# Designing a minibinder against CopC

How can a small protein grip a surface where nonpolar side chains lie among charged ones? The chosen site on copper resistance protein CopC, from Parvularculaceae, poses this problem across its strands and loops. Covering the nonpolar parts is favorable, but burying a charge without a partner is costly.

Target sequence: MKRLLIGALAAAMITAGPAAAHVTIKSSNIEQGRVYDASPENSVPENLEISFSGDVGLAEIRLETTAGETIELEYVKPKEFLSEFVIPLPSLADGSYVFHWRALAKDGHAMNGKIEFSVR

Starting binder, 84 residues: DAAFDAAFDADADAGLSVETMVADIDLIVSYLRSSAYGNPDNRDVKRLYRLARRFERKVKEGADDEELFRIFRKIRSLYQRIVQ

The predicted pose of the binder on its target:
């Protein structure tokens, strides 16, 4: 069975094998390496939105600064598997951030990734 | 349960390190404890938690990778049954 890289964050989950119904990250409204600022057209989103190619359990999330300070997030684990997640973000001071996530497919395969971004 | 074993013998699991198996099992256990699927009265949930503890013990005892992988696959099989 192959694990295929699909989407910007699939690189964190490397698989090999022919296609089976692998769940991969499809998109996120915060792109890897994005630098936000105060302008209306480039402000940091109020919510981090993550979409997967299929249903997953979003098992762990964590936002931290690159210096290692954890930023508390309001996230209540859904009781069911979902393909889209909306995670409210607090006000973020200027700085560099890493959002970490781990998810489980129904077949028990784990996926993980991170999204790095900055606020100026 | 040969169907389970065949499904998890796929190349997708090839090259898993013991460290990765530990992390994945911890993730499965954490998710079940906080989700609707982790009913502590469910026989499969109880069995999964026992296998997770056994896996940890076997790692400390220096069990070989093949034995550890067999336990890991059983854990994943129980997980699949629990969440379907």
């Amino acid at each position: 069975m192959k694990r295929l890289l699909i989407g910007a964050l699939a690189a964190a989950m490397i698989t090999a094998g022919p296609a089976a119904a692998h769940v991969t990250i499809k998109s996120s409204n915060i792109e890897q390496g994005r630098v936000y600022d105060a302008s209306p057209e480039n402000s940091v989103p109020e919510n981090l939105e993550i979409s997967f190619s299929g249903d997953v359990g979003l098992a762990e999330i964590r936002l931290e600064t690159t210096a290692g300070e954890t930023i508390e997030l309001e996230y209540v684990k859904p009781k069911e598997f979902l393909s889209e997640f909306v995670i409210p973000l607090p006000s973020l001071a200027d700085g560099s951030y890493v959002f970490h996530w781990r998810a489980l497919a129904k077949d028990g395969h784990a996926m993980n990734g991170k999204i790095e971004f900055s606020v100026r | 349960d040969a169907a389970f074993d065949a499904a998890f013998d796929a190349d997708a699991d090839a090259g898993l390190s013991v460290e990765t198996m530990v992390a994945d099992i911890d993730l499965i256990v954490s998710y079940l404890r906080s989700s609707a699927y982790g009913n502590p009265d469910n026989r499969d949930v109880k069995r999964l938690y026992r296998l997770a503890r056994r896996f940890e013990r076997k790692v400390k005892e220096g069990a070989d990778d093949e034995e550890l992988f067999r336990i890991f696959r059983k854990i994943r099989s129980l997980y699949q049954r629990i969440v379907q």

All structures, and the direction of every change in binding, come from computation and have not been checked by measurement. Each candidate is built from, and compared with, the working design, meaning the best so far. Edits always refer to the binder.

## Candidate 1

Binder Leu27, in helix 1, packs against target Ala59, Glu60, Arg102 and Leu104. Gln80, in helix 3, hydrogen-bonds to the backbone of target Asp107. What follows from p.Leu27Asp with p.Gln80Lys?

Prediction: Predicted affinity decreases sharply, and no reliable binding arrangement emerges. Burying a carboxylate beside target Leu104 and Glu60 is probably costly, though the lysine may contribute.

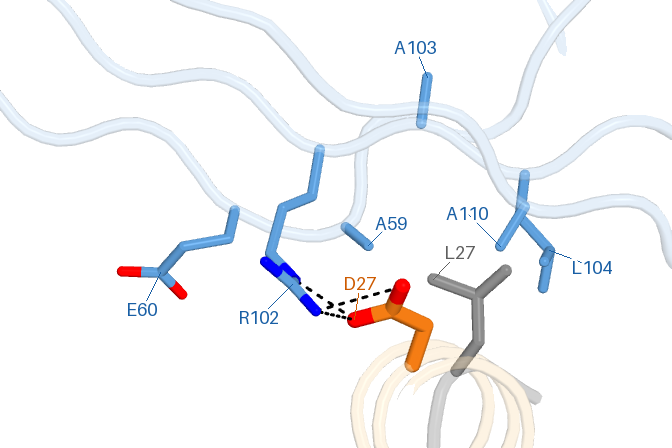
p.Leu27Asp near target Ala59, Glu60, Arg102 and Leu104, with the old side chain gray, the new one orange and target residues blue. Throughout, dashed lines are the polar contacts of just the one model drawn; the description keeps to bonds found in a majority of the models.

## Candidate 2

Binder Arg76, in helix 3, lies against target Gly108 and hydrogen-bonds to His109. How does p.Arg76His fare with p.Leu27Ile, which reshapes that four-residue contact?

Prediction: The pair is predicted to impair binding. The binder shifts, and Ile27 keeps target Arg102 and Leu104 but trades Ala59 and Glu60 for Ala110. His76 reaches only target Gly108. Leucine's shape may matter as well as its hydrophobicity.

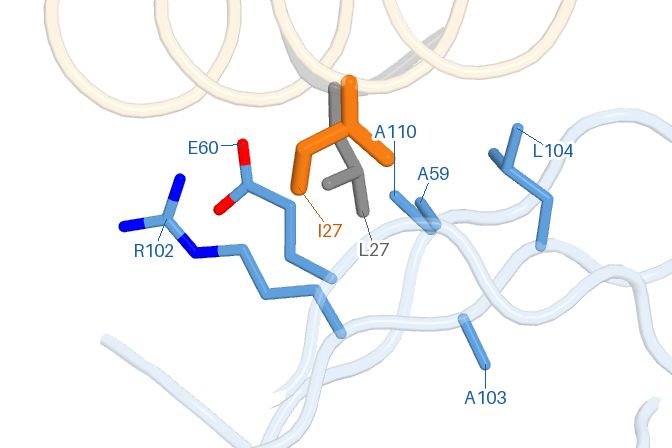
p.Leu27Ile near target Ala59, Glu60, Arg102 and Leu104.

## Candidate 3

Binder loop residue Asp11 has no lasting target contact, while Leu27 rests on the strands. What do two aromatic edits, p.Asp11Phe and p.Leu27Tyr, do?

Prediction: This candidate is predicted to bind far worse, with no dependable placement. Tyrosine may be too bulky for leucine's space.

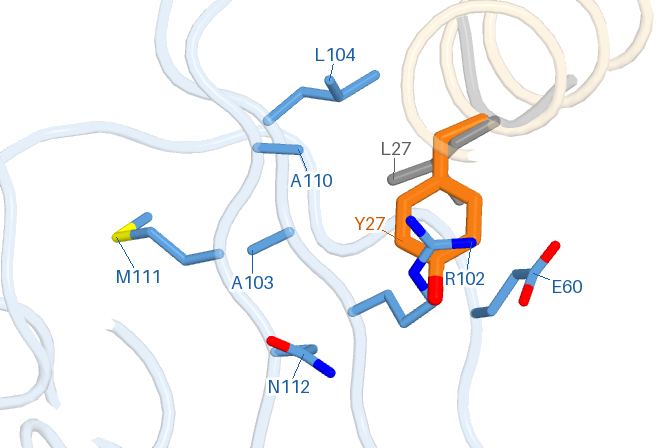
p.Leu27Tyr on the earlier pose, near target Glu60, Arg102 and Leu104.

## Candidate 4

Binder Asp24, in helix 1, forms a salt bridge with target Arg102 and touches Ala110. Ala3, in the N-terminal loop, has no steady partner. What about p.Ala3Asn with p.Asp24His?

Prediction: These edits are predicted to improve binding, and both enter the working design. His24 keeps target Ala110 and hydrogen-bonds to the Gly108 backbone, while Asn3 remains free. As the binder shifts, its Arg76 loses target His109, but its Phe4 gains Arg102 and Asn112. Recruiting the loop may outweigh the lost salt bridge.

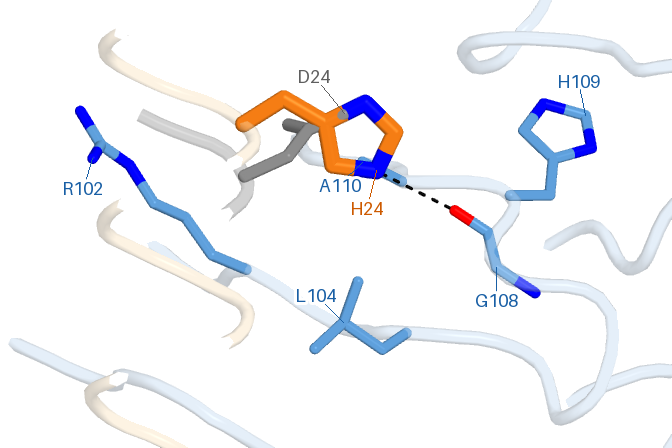
p.Asp24His near target Arg102, Gly108 and Ala110.

## Candidate 5

Binder Phe4 now packs against target Arg102 and Asn112. Ala36, in the loop after helix 1, shares a backbone hydrogen bond with target Lys79. How do p.Phe4Trp and p.Ala36Lys affect binding?

Prediction: Predicted affinity decreases. The binder docks differently, and neither new residue holds a contact. Lys36 may repel target Lys79, but the two edits cannot be separated here.

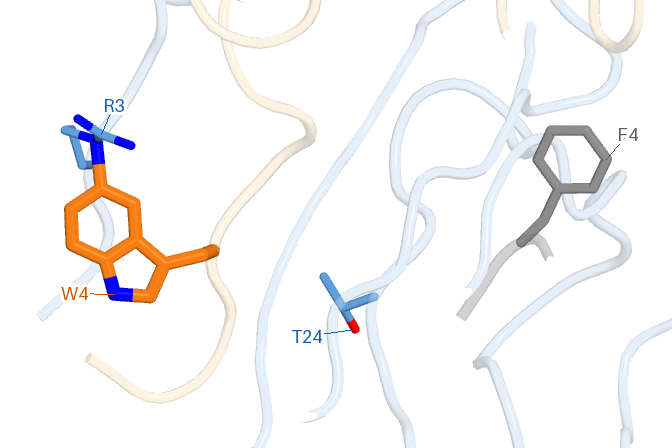
p.Phe4Trp, with the old binder overlaid on the new pose, near target Arg3 and Thr24.

## Candidate 6

Binder Tyr79, in helix 3, covers target Leu104, Lys106 and Gly108 and hydrogen-bonds to the Ala105 backbone. Leu27 also touches target Leu104. What results from p.Leu27Phe with p.Tyr79Ser?

Prediction: The edits are predicted to impair binding severely, leaving no trustworthy complex. Phenylalanine may crowd the strands, while serine probably leaves target Leu104 less covered.

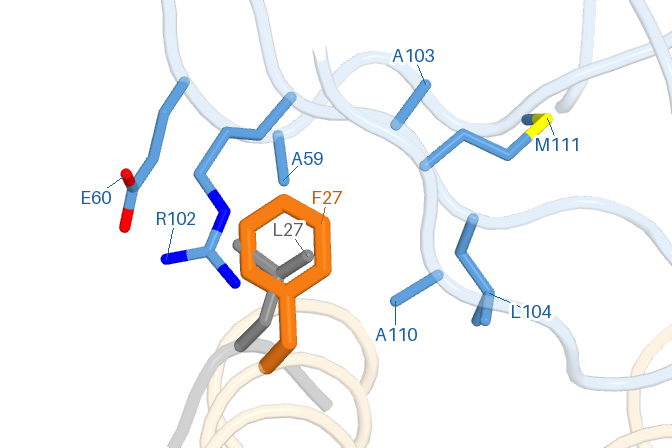
p.Leu27Phe near target Ala59, Arg102 and Leu104.

## Candidate 7

In the binder's N-terminal loop, Ala6 has no steady contact and Ala7 grazes target His109. What do the larger side chains of p.Ala6Leu and p.Ala7Met bring?

Prediction: Predicted affinity is essentially unchanged, so neither edit is kept. Leu6 brushes target Ala110 and Met111, and Met7 packs against Asn112. However, binder Phe4 loses target Arg102 and its hydrogen bond to Asn112, so gains and losses may cancel.

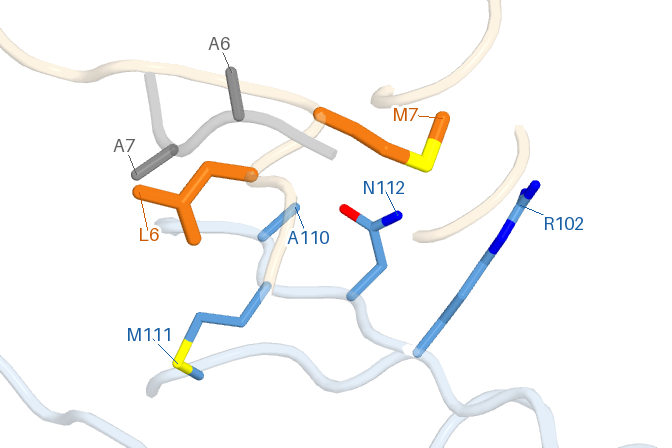
p.Ala7Met and p.Ala6Leu, with the old binder overlaid on the new pose, near target Ala110, Met111 and Asn112.

## Candidate 8

Binder loop residue Asp9 skims target Thr15, Leu27 sits on the strands, Gln80 bonds to target Asp107, and Val83, in helix 3, meets target Phe81 and Lys106. What happens with p.Asp9Leu, p.Leu27Phe, p.Gln80Asp and p.Val83Met?

Prediction: Binding is predicted to be much worse, with no credible docking. Phe27 is again suspect, and binder Asp80 could repel target Asp107.

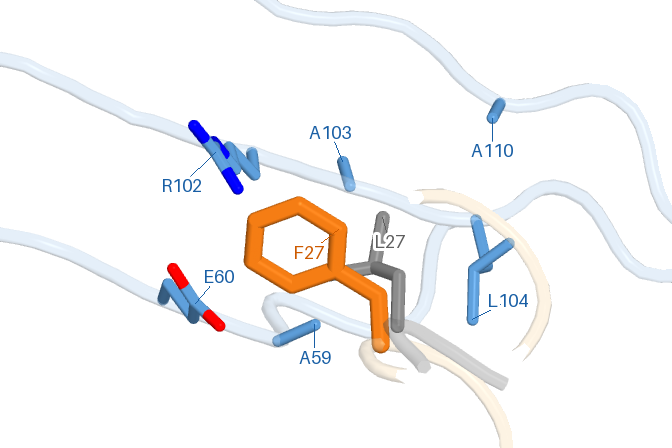
p.Leu27Phe on the earlier pose, near target Ala59, Arg102 and Leu104.

## Candidate 9

Binder Phe4 holds target Arg102 and Asn112, and Val83 touches target Phe81 and Lys106. Ala6 and Asp9 make little or no contact. How do p.Phe4Gln, p.Ala6Leu, p.Asp9Trp and p.Val83Glu fare?

Prediction: Predicted affinity decreases greatly, and the binder finds no reliable position. Two nonpolar contact residues turn polar at once, which may explain the loss.

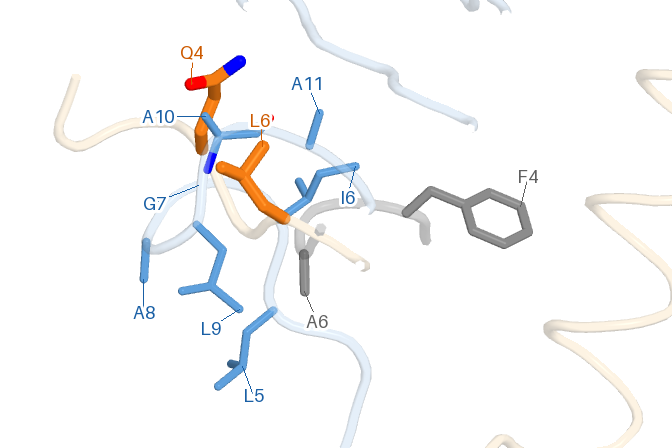
p.Phe4Gln and p.Ala6Leu on the earlier pose, near target residues Leu5 to Ala11.

## Candidate 10

Binder Leu27 and its helix neighbor Ile28 both touch target Leu104, Phe4 lies on target Arg102, and Ala6 is free. What comes of p.Phe4Leu, p.Ala6His, p.Leu27Asn and p.Ile28Val?

Prediction: The set is predicted to impair binding heavily, and its placement is uncertain. Polar asparagine and shorter valine probably weaken the packing around target Leu104.

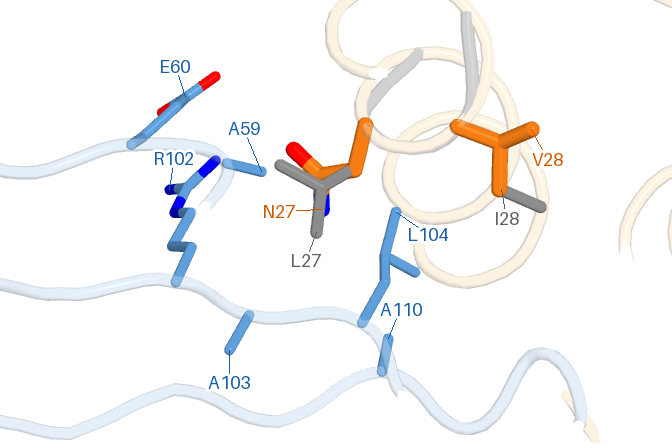
p.Leu27Asn and p.Ile28Val on the earlier pose, near target Ala59, Arg102 and Leu104.

## Candidate 11

Binder Tyr31, in helix 1, spans target Gly57, Ala59, Phe81 and Leu104, while Phe4 meets target Arg102 and Asn112. What is the effect of p.Phe4Tyr with p.Tyr31Arg?

Prediction: This candidate is predicted to bind worse. It adopts another orientation, in which Tyr4 has no steady partner. Arg31 keeps target Phe81 but sits near Lys106, where like charges probably repel.

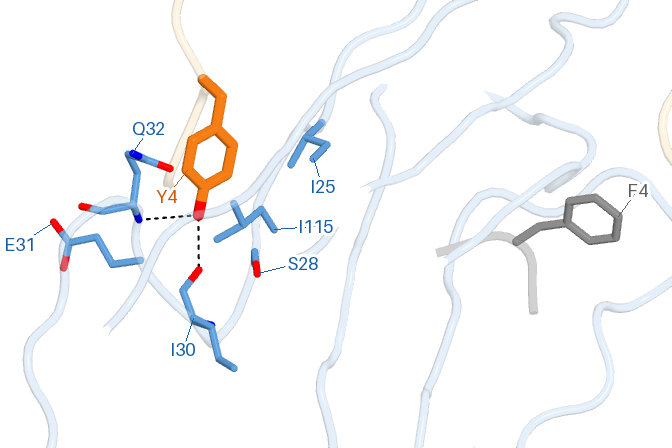
p.Phe4Tyr, with the old binder overlaid on the new pose, near target Ile25, Ile30 and Ile115.

## Candidate 12

Binder Ile28 and Tyr31 share target Leu104, Ala7 grazes target His109, and Arg76 touches target Gly108. What do p.Ala7Val, p.Ile28Met, p.Tyr31Lys and p.Arg76Phe do together?

Prediction: A large decrease in affinity is predicted, with no settled complex. Lysine, like arginine, may be a poor substitute for a ring on this nonpolar patch, though no edit is isolated.

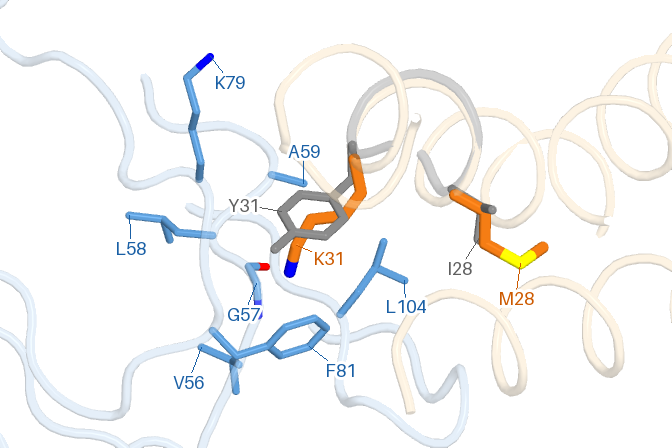
p.Tyr31Lys and p.Ile28Met on the earlier pose, near target Ala59, Phe81 and Leu104.

## Candidate 13

Binder loop residue Phe8 packs against target Ala110, and Ala36 bonds to target Lys79. Ala6 is free and Ala7 nearly so. How do p.Ala6Val, p.Ala7Pro, p.Phe8Leu and p.Ala36Lys change things?

Prediction: They are predicted to impair binding. Leu8 only brushes target Gly108 and Ala110, and the other three hold no contact. Both candidates with Lys36 dock differently, which suggests that this charge is unwelcome.

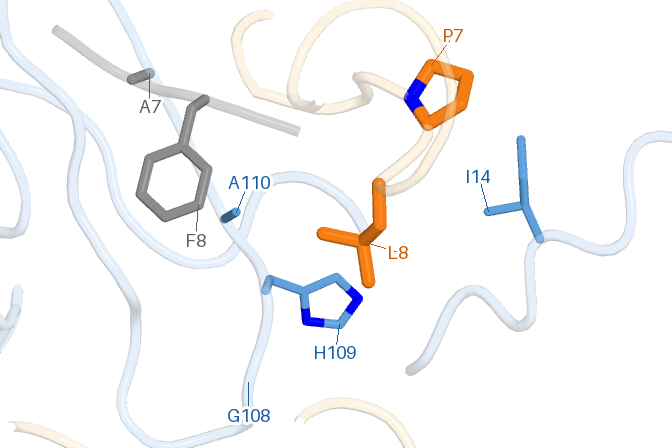
p.Phe8Leu and p.Ala7Pro, with the old binder overlaid on the new pose, near target Gly108, His109 and Ala110.

## Candidate 14

Binder Phe4 lies on target Arg102 and Asn112, and Tyr79 contacts target Leu104, Ala105, Lys106 and Gly108. Loop residues Ala6 and Ala12 lack steady partners. What follows from p.Phe4Trp, p.Ala6Glu, p.Ala12Gln and p.Tyr79Met?

Prediction: Predicted affinity increases, and all four edits join the working design. Trp4 spreads across target Glu60, Ile61, Arg62, His100, Trp101 and Arg102. The Glu6 backbone hydrogen-bonds to target Asn112, while Gln12 touches target His109 and bonds to the Ala110 backbone. Met79 retains target Leu104 and Gly108.

With the accompanying shift, binder Tyr37 gains target Glu80 and a hydrogen bond to the Phe81 backbone, while binder Gln80 loses its hydrogen bond. A better anchored N-terminal loop is a plausible cause. Trp4 found no partner in candidate 5, so its value seems to depend on the other edits.

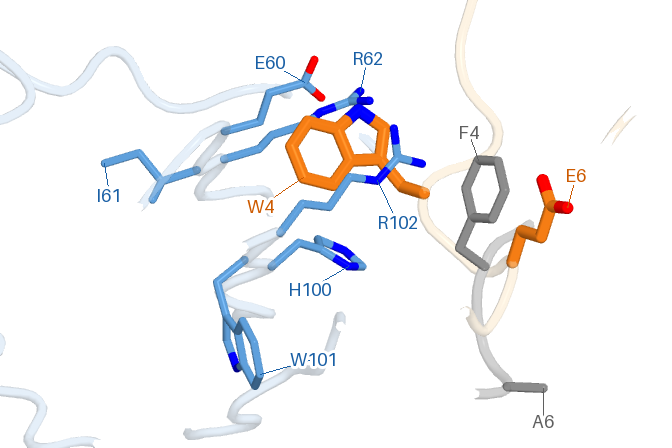
p.Phe4Trp and p.Ala6Glu, with the old binder overlaid on the new pose, near target Glu60, Arg62, His100 and Arg102.

## Candidate 15

Binder Gln12 engages target His109 and Ala110, and Ser34, in helix 1, grazes target Lys79. What do p.Gln12Glu and p.Ser34Thr offer?

Prediction: The candidate is predicted to bind about equally well, and the working design stands. Glu12 loses both contacts, and Thr34 brushes target Lys77 and Lys79. Binder Arg76 regains its hydrogen bond to target His109, perhaps compensating.

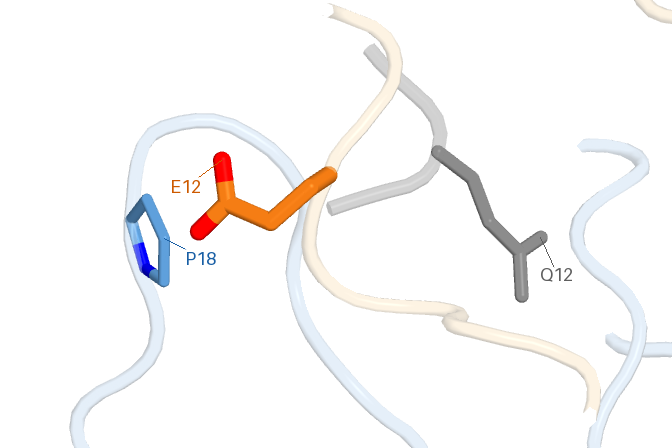
p.Gln12Glu, with the old binder overlaid on the new pose, near target Pro18.

## Candidate 16

Binder Asp5 and Ala7 lightly touch target Asn112, Leu27 sits on the strands, and Val83 meets target Phe81 and Lys106. What about p.Asp5Gly, p.Ala7Lys, p.Leu27Pro and p.Val83Pro?

Prediction: These edits are predicted to impair binding greatly, giving no reliable complex. Proline lacks a backbone NH and probably distorts helix 1, besides removing leucine's packing.

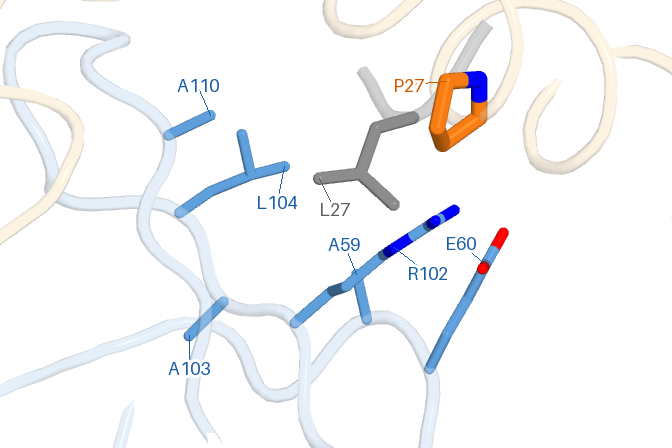
p.Leu27Pro on the earlier pose, near target Ala59, Arg102 and Leu104.

## Candidate 17

Binder Tyr31 now covers target Gly57, Leu58, Ala59, Phe81 and Leu104, while Asp5 skims target Asn112. How do p.Asp5Val and p.Tyr31Leu fare?

Prediction: Predicted affinity decreases steeply. Leu31 keeps every partner except target Leu58, and Val5 makes only glancing contacts. The binder shifts, parting its Gln12 from target His109 and Ala110, and its Tyr37 from target Glu80. The ring may help set the orientation, but the contacts only partly explain so large a loss.

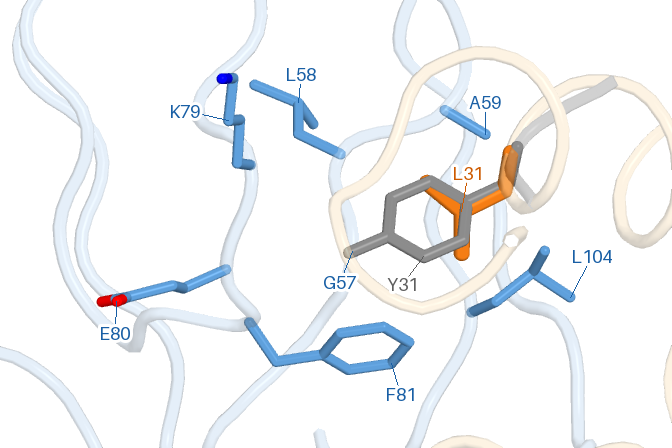
p.Tyr31Leu near target Leu58, Ala59, Phe81 and Leu104.

## Candidate 18

Binder Phe8 now lies along target Ala110, Met111 and Asn112, with a backbone hydrogen bond to the last. Val83 touches target Phe81 and Lys106. What results from p.Phe8Val with p.Val83Ala?

Prediction: The pair is predicted to bind far worse. Val8 merely grazes target Asn112, and Ala83 meets target Asp107 instead of its old partners. Binder Leu27 also loses target Arg102. The smaller side chains probably cannot hold the edges of the interface in place.

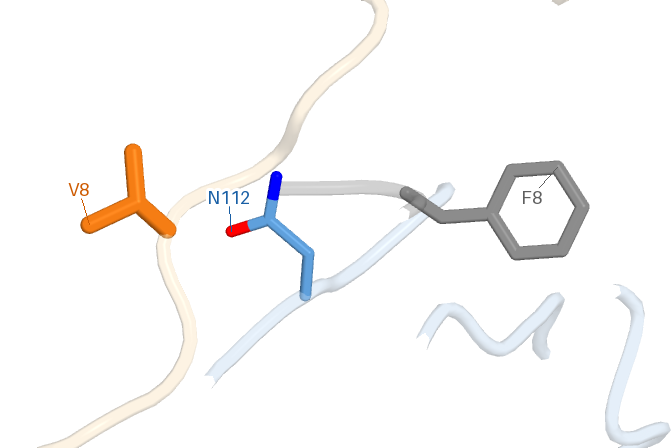
p.Phe8Val, with the old binder overlaid on the new pose, near target Asn112.

## Candidate 19

Binder Ala36 bonds to target Lys79, Tyr37 engages target Glu80 and Phe81, and Met79 covers target Leu104 and Gly108. Ala2 is free. What happens with p.Ala2Ser, p.Ala36Leu, p.Tyr37Phe and p.Met79Asn?

Prediction: Binding is predicted to be much worse, with no dependable arrangement. Phe37 lacks the hydroxyl that may bond to target Phe81, and Asn79, like serine earlier, probably covers target Leu104 poorly.

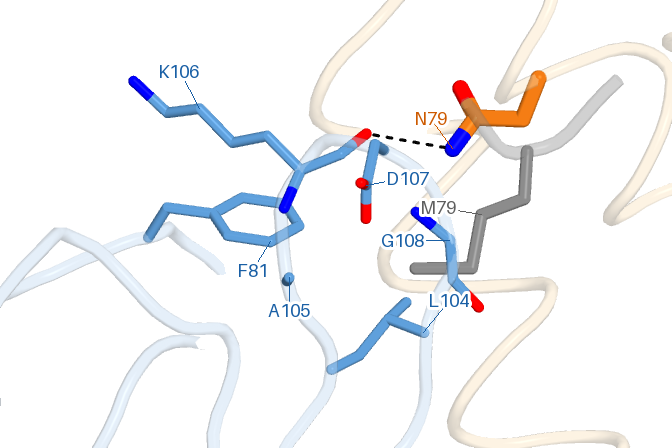
p.Met79Asn near target Leu104, Lys106 and Gly108.

## What the target wants

The best design is candidate 14, which carries p.Ala3Asn, p.Phe4Trp, p.Ala6Glu, p.Ala12Gln, p.Asp24His and p.Tyr79Met. It is predicted to bind far better than the starting binder, and its interface is modelled with confidence.

Final sequence: DANWDEAFDADQDAGLSVETMVAHIDLIVSYLRSSAYGNPDNRDVKRLYRLARRFERKVKEGADDEELFRIFRKIRSLMQRIVQ

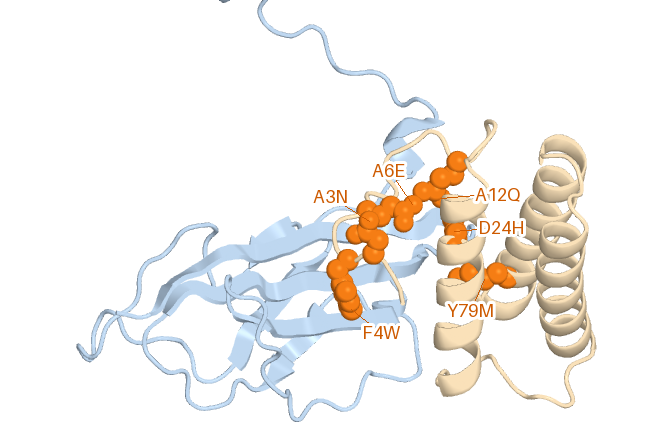
The final complex, with the target pale blue, the binder pale orange and side chains that differ from the start as orange spheres.

The predictions favor a nonpolar center around target Ala59, Phe81 and Leu104, covered by binder Leu27, Ile28 and Tyr31. A large side chain with nonpolar surface at binder position 79, methionine or tyrosine, and valine at 83 extend that cover.

At the edges, they favor aromatic residues in the binder's loops: Trp4 across the strands bearing target Glu60 and Arg102, Phe8 along target Ala110 to Asn112, and Tyr37 by target Phe81. Binder His24 and Ala36 add hydrogen bonds to the target backbone, while that of Gln12 appears dispensable.

The predictions disfavor replacing binder Leu27, placing positive charge at 31 or 36, shrinking Phe8, and putting small polar residues at 79. Because every candidate combines edits, each of these preferences remains an inference.